# Mutating a minibinder against cobalt-precorrin 5A hydrolase

The target is a gammaproteobacterial cobalt-precorrin 5A hydrolase/precorrin-3B C17-methyltransferase, possibly a single domain of it.

Target sequence: MKKDLTRCKGMPGVILGLGCRPGIPVAALERALGEGLTRVGLGPEAVQGVATIDRRGEEAGIQDLCRGHAWPLWCYPAQVLARVPVPHPSAALRRRLGTGSVAAAAALLAAGAPVRDLLLERHVYRDGEGQVVVAVARLPDMGAG

Starting binder: SRKEKFAEKALKIFEKFGLGPFKERLKRYVEKGKMSIKNVLKNIEENLKNDFPLFTEEQKKELRELIKEFE

In silico complex, binder last:
């Protein structure tokens, strides 16, 4: 757990990494991230941006999510994500997308954070609209104090 | 000032190499008057040690030169 998140006076926060199927509605993304943030003791106010794979960056749901929260969105090609070390890469995902991780790898990469700052590697949300994977990476502190 | 000189150089490097997340974070700390050279350098050093896939050899060289100048 990030000891000084609240004591850093709102500067350090987290990056959300998202993985999902095409066509996921924003409501499913909102529920997924809410569950993921709750699991690490955080609310949406701690989020400073969203990261995902290039092919999901144009999804209406992800665009609506980021616009509604005023969160910047960073997207990465699969070959870049494949180079990011994660604790539990998926061989099945690597065969399907060319990377063993989307959510965790994207979160770490956008945060510029080592694996030890991966607060949540993989929270899976499922409902009738589809599946969302959420990861949470802690941002390093750049501030005085 | 040293903080202003550092911020100017670091932001130029992040912009030059398309390091958007680093650039946006640093800008926020600078705008709020909370930037620490020591902690920014520590963050850069951690990323260099992790051999992140976003850093080319040219980028690593410039980041190491920035560290050396302001350490």
């Amino acid at each position: 757990m990030k000891k000084d998140l609240t004591r850093c006076k709102g500067m350090p926060g987290v990056i959300l990494g998202l993985g999902c199927r095409p066509g996921i509605p924003v409501a499913a993304l909102e529920r997924a991230l809410g569950e993921g943030l709750t699991r690490v003791g955080l609310g949406p106010e701690a989020v400073q941006g969203v990261a995902t794979i290039d092919r999901r960056g144009e999804e209406a749901g992800i665009q609506d999510l980021c616009r509604g929260h005023a969160w910047p969105l960073w997207c990465y090609p699969a070959q870049v994500l494949a180079r990011v070390p994660v604790p539990h890469p998926s061989a099945a995902l690597r065969r399907r997308l060319g990377t063993g991780s989307v959510a965790a790898a994207a979160a770490l990469l956008a945060a510029g954070a080592p694996v030890r700052d991966l607060l949540l590697e993989r929270h899976v949300y499922r409902d009738g609209e589809g599946q969302v994977v959420v990861a949470v990476a802690r941002l390093p502190d750049m501030g005085a104090g | 000032s040293r903080k202003e000189k550092f911020a100017e150089k670091a932001l130029k490097i992040f912009e030059k190499f398309g390091l958007g997340p680093f650039k946006e974070r640093l800008k926020r700390y600078v705008e709020k008057g909370k930037m620490s050279i020591k902690n920014v350098l520590k963050n850069i050093e951690e990323n260099l040690k992790n051999d992140f896939p976003l850093f080319t050899e040219e980028q690593k060289k410039e980041l190491r030169e920035l560290i050396k100048e302001f350490e």

All structures and effects here are computed predictions, and no binding was measured.

## Helices 2 and 3 and the binder's N-terminus

Step 1 combines binder mutations E24Y, M35L and N43H. E24 in helix 2 rests on target W74, loop residue M35 grazes target M142, and N43 in helix 3 meets target P140. Together they improve predicted affinity, and the variant becomes the parent. Y24 spans target P72 and W74, L35 stays peripheral, and H43 reaches target G112, P140 and M142. The rings may cover more nonpolar surface, but no single mutation can be credited.

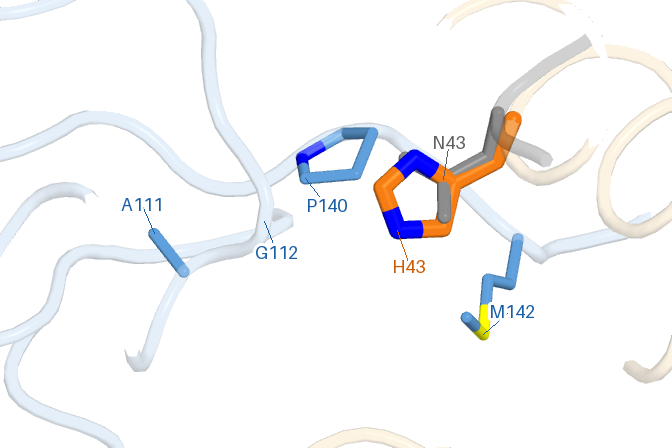
N43H near target A111, G112, P140 and M142, with the old side chain gray, the new one orange and the target blue. Here and below, any dashes link polar atoms that lie close in one sampled model; a bond that most other predictions lack is treated as absent in the text.

Step 2 is R25A. The helix 2 arginine lies along target L139 and M142 and hydrogen-bonds to the P140 backbone. The modelled effect is unfavorable for binding. Alanine keeps only the M142 contact, probably lacking both the reach and the polar tip this site uses.

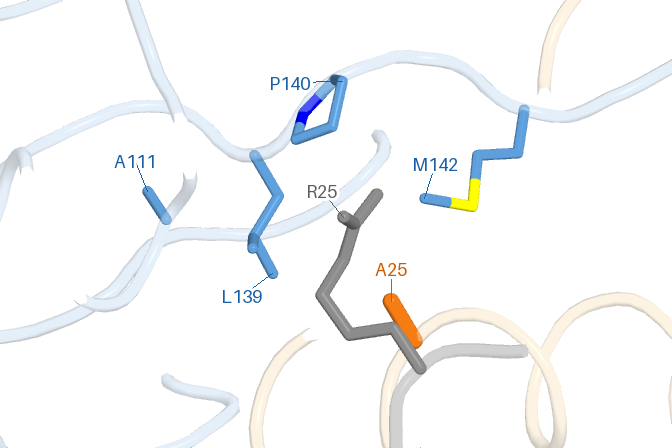
R25A with target A111, L139, P140 and M142.

Step 3 tests K3R in helix 1, where lysine has no lasting contact with the target. With arginine, the predicted complex is about as tight as before. It too stays off the interface and keeps the charge. The parent stands.

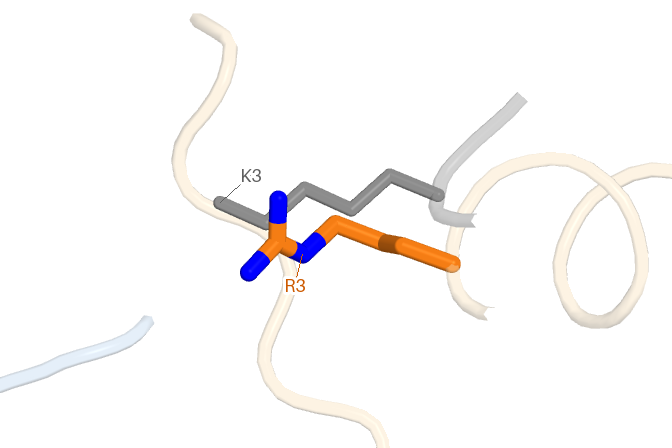
K3R, with no target residue close enough to draw.

Step 4 joins L35V, N47D and L54Y. L35 skims target M142 and A144, N47 in helix 3 hydrogen-bonds to the target G112 backbone, and loop residue L54 leans on target V80. The set greatly weakens predicted affinity. The binder can no longer be placed reliably, so new contacts cannot be read and the cause is unresolved.

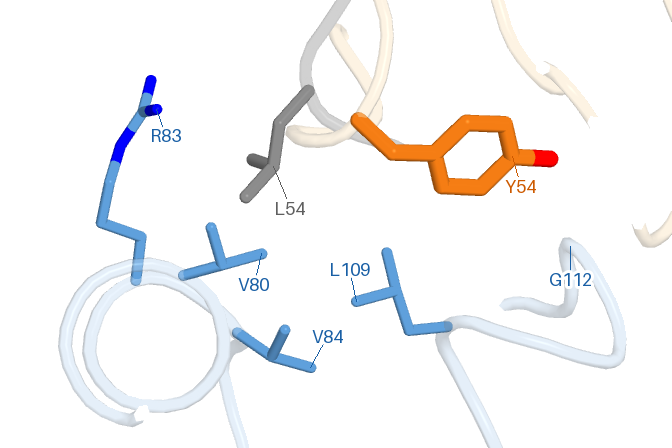
L54Y laid onto the parent's pose, with target V80, R83, V84, L109 and G112.

## Around target W74

Step 5 pairs G20I with Y24L. G20 in helix 2 only brushes target W74, while Y24 covers P72 and W74. The computed effect on binding is unfavorable. I20 gains contact with W74, but L24 hardly reaches either ring. Either mutation could be responsible.

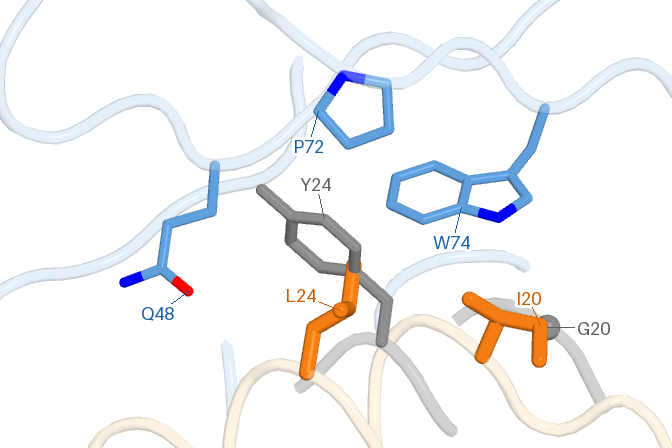
Y24L and G20I with target Q48, P72 and W74.

Step 6 changes that glycine alone, as G20V. With valine, the predicted complex is weaker. Like isoleucine, it presses against target W74, so added contact is not enough. A β-branched side chain may crowd this spot or suit the local backbone poorly.

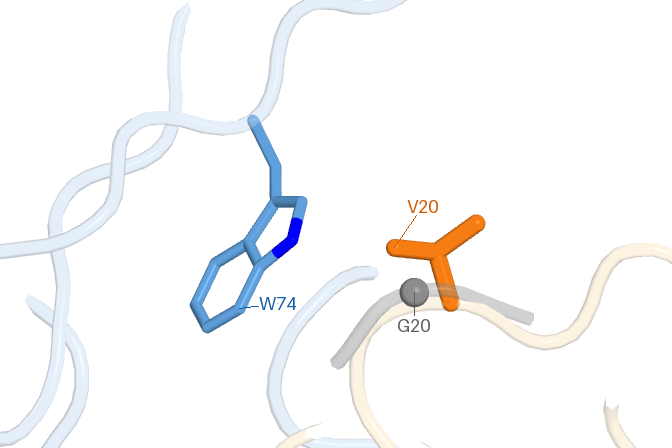
G20V beside target W74.

## Helix 3 and the following loop

Step 7, N47M, replaces the amide bonded to the target G112 backbone. This leaves predicted affinity essentially as is, and the parent stays. Methionine loses the bond and only grazes G112, suggesting that the bond is dispensable or its loss offset.

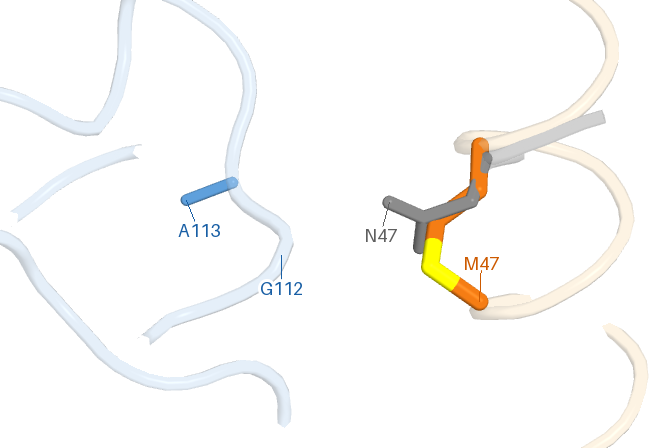
N47M with target G112 and A113.

Step 8 is V40L, at a helix 3 valine touching target M142. The modelled effect is neutral, and the mutation is not kept. Leucine makes the same contact, so either aliphatic side chain seems to serve.

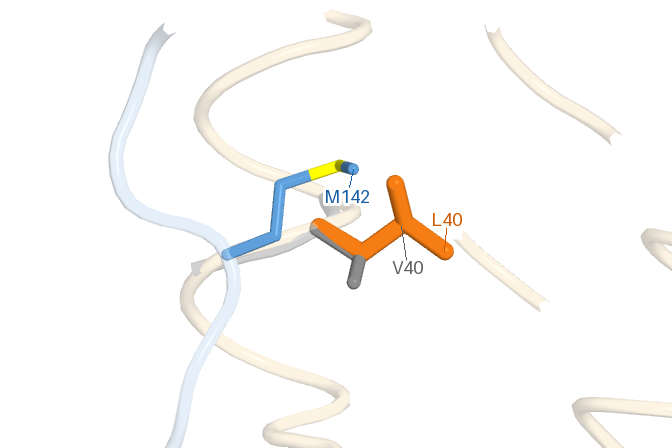
V40L beside target M142.

Step 9 combines F14Y and F52Y. F14 in helix 1 lies off the interface, while loop residue F52 sits against target L109, G112 and A113. The predicted complex is tighter, and both mutations enter the parent. Y14 remains away from the target. Y52 keeps the L109 contact and hydrogen-bonds to the L108 and L109 backbone, while binder R25 gains a bond to the target A110 backbone. The Y52 hydroxyl is a plausible cause, though it is not tested alone.

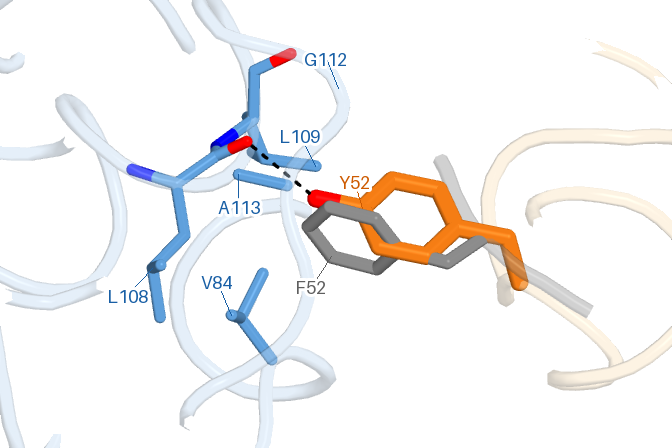
F52Y with target V84, L108, L109, G112 and A113.

## Helix 4 and the edges of helix 2

Step 10 makes I67V in helix 4, where isoleucine does not engage the target. It improves predicted affinity and is carried forward. Valine makes no contact either, but binder P53 and L54 now reach target V84 and Y76 respectively, and Y52 loses its bond to target L108. Any benefit is presumably indirect, perhaps through the binder's own packing.

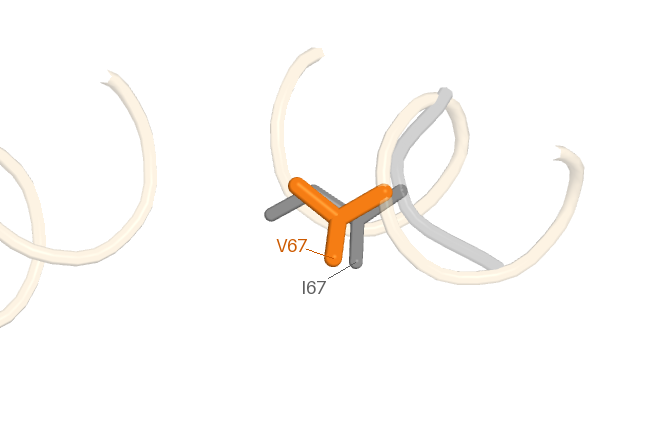
I67V, with no target residue close enough to draw.

Step 11 pairs Y24I with S36M. Y24 covers target P72 and W74. Loop residue S36 bonds backbone to backbone with target M142 and touches G143 and A144. The computed effect is strongly unfavorable. Both new residues keep those contacts, but binder R25 leaves target A110 and A111 for the backbones of M11 and P140. That shift may matter, though it cannot be assigned to either mutation.

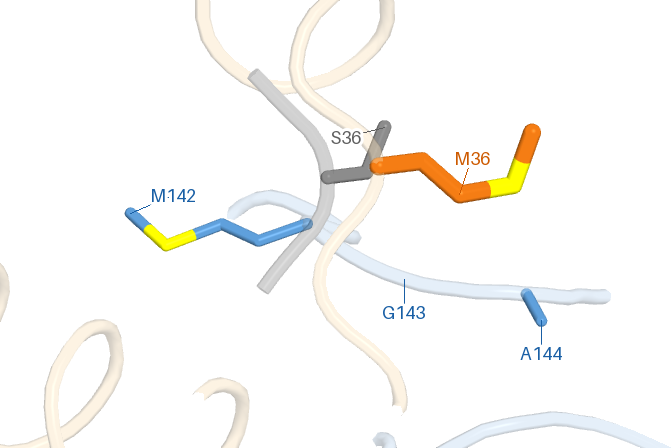
S36M with target M142, G143 and A144.

Step 12 is F22V, at a helix 2 ring lightly touching target L109 and G112. With valine, the predicted complex is much weaker. V22 makes only faint contacts, and binder R25 again loses its hold on target A110 and A111. The ring may brace the helix in position, doing more than its light contacts suggest.

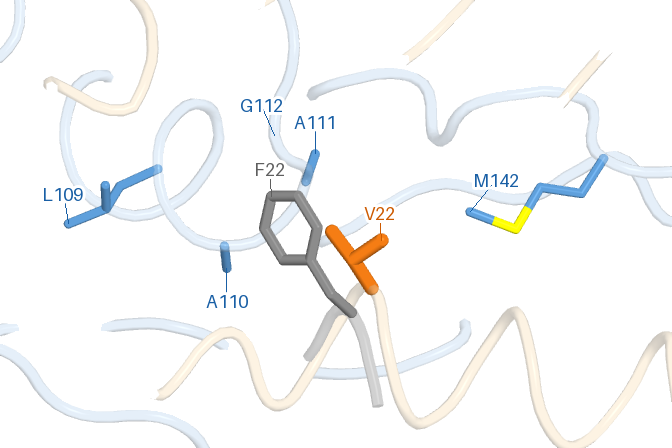
F22V with target L109, A110, A111, G112 and M142.

## Polar positions and the binder's outer surface

Step 13, E46Y, replaces a helix 3 glutamate that forms a salt bridge with target R116. It sharply weakens predicted affinity. Tyrosine lies against P114 and R116 and hydrogen-bonds to the latter, but a neutral ring apparently cannot replace the charge pairing. Binder P53 and L54 also lose contacts.

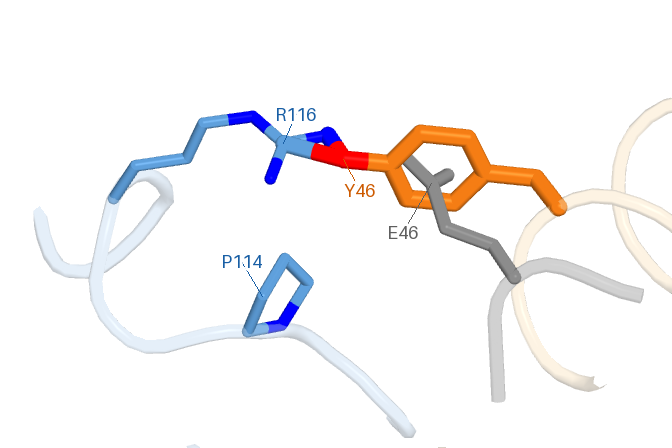
E46Y with target P114 and R116.

Step 14 joins Y24M and K34Q. Y24 rests on target P72 and W74, and loop residue K34 shares a backbone hydrogen bond with target A144. The modelled effect is unfavorable. Both sets of contacts survive, so they explain little. Losing the flat ring or the positive charge could each contribute.

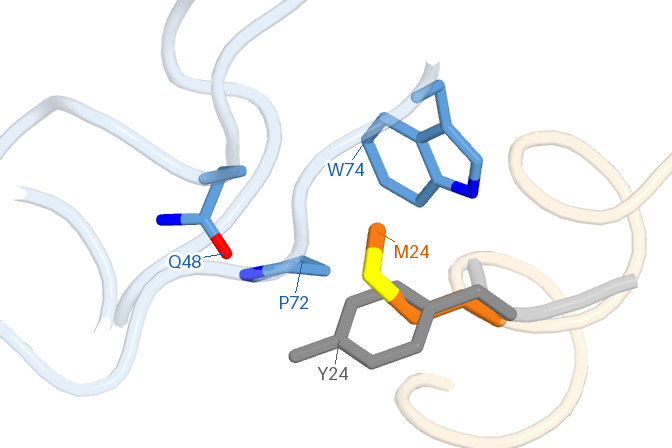
Y24M with target Q48, P72 and W74.

Step 15 tests E4K, at a helix 1 position clear of the target. The predicted complex is about the same, and the parent stays. Lysine also makes no lasting contact, which probably explains why the charge reversal is tolerated.

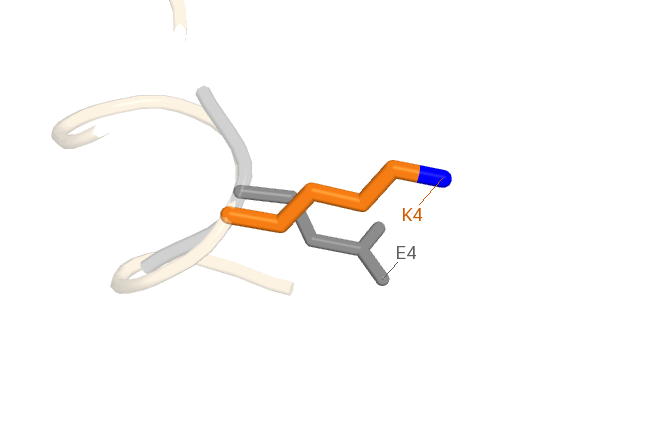
E4K, with no target residue close enough to draw.

Step 16 is Q59A in helix 4, where glutamine has no stable target contact. It improves predicted affinity and gives a new parent. Alanine adds no contact, and binder P53 loses target V84, so the interface does not explain the gain. Alanine's preference for helices may help.

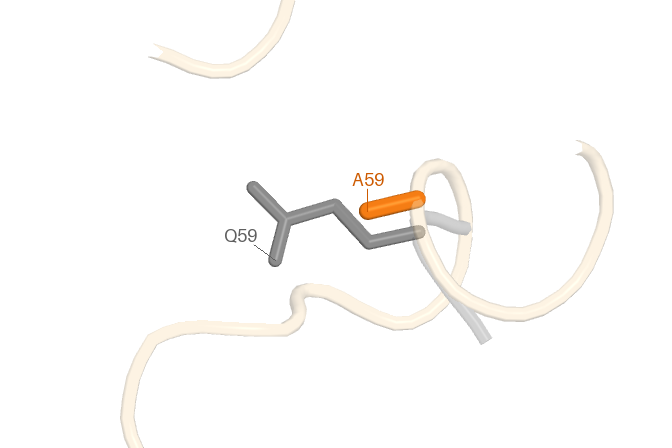
Q59A, with no target residue close enough to draw.

Step 17 makes N47Y, at the asparagine bonded to the target G112 backbone. The computed effect is strongly unfavorable. Y47 still bonds to G112, but binder H43 loses its own bond there, and R25 and L54 lose contact with target A111 and V80 respectively. Since flexible methionine is tolerated here, the rigid, bulky ring probably unsettles its surroundings.

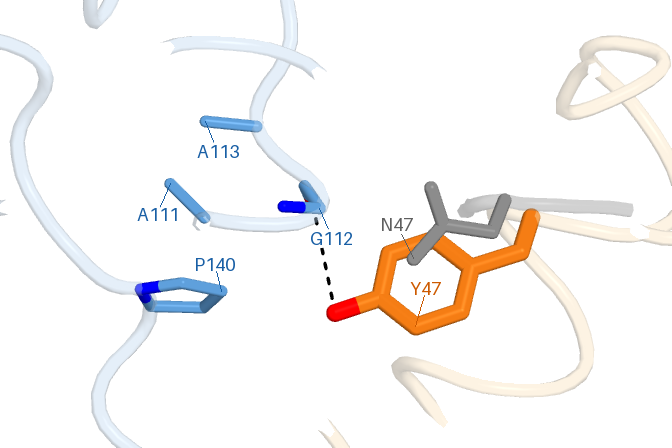
N47Y with target A111, G112, A113 and P140.

## What the target wants

The best design is the step 16 parent, carrying F14Y, E24Y, M35L, N43H, F52Y, Q59A and I67V. Its interface is confidently modelled, and its predicted binding is far better than the starting binder's.

Final binder: SRKEKFAEKALKIYEKFGLGPFKYRLKRYVEKGKLSIKNVLKHIEENLKNDYPLFTEEAKKELRELVKEFE

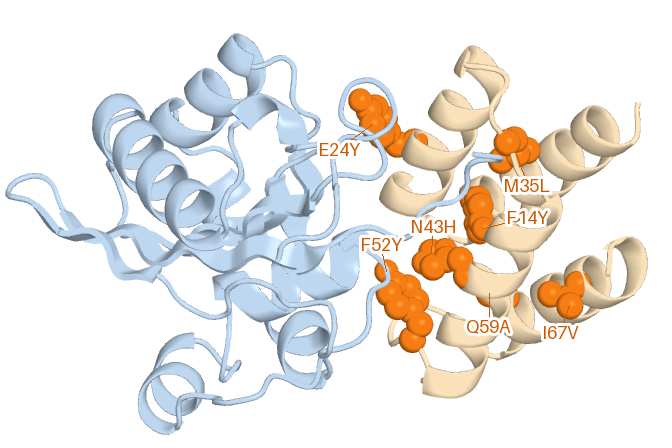
The final complex, with the target pale blue, the binder pale orange and the mutated side chains as orange spheres.

On binder helix 2, the predictions favor glycine at 20, phenylalanine at 22, and arginine at 25 to reach the backbone of target A110 and A111. Tyrosine at 24 over target P72 and W74 also appears preferred, though that position only ever changes alongside others. Binder Y29, never mutated, joins S36, N39 and an aliphatic residue at 40 around target M142.

Further along the binder, they favor glutamate at 46 for target R116, although that salt bridge is not among the final model's contacts. Histidine at 43 and tyrosine at 52, both adopted with other mutations, hydrogen-bond to the backbone of target G112 and L109 respectively, and binder L54 supplies nonpolar contact with target Y76, V80 and L109. Away from the interface, the smaller A59 and V67 are favored.

The predictions argue against β-branched residues at binder position 20, shrinking F22 or R25, and tyrosine at 46 or 47, even where the replacement adds contacts.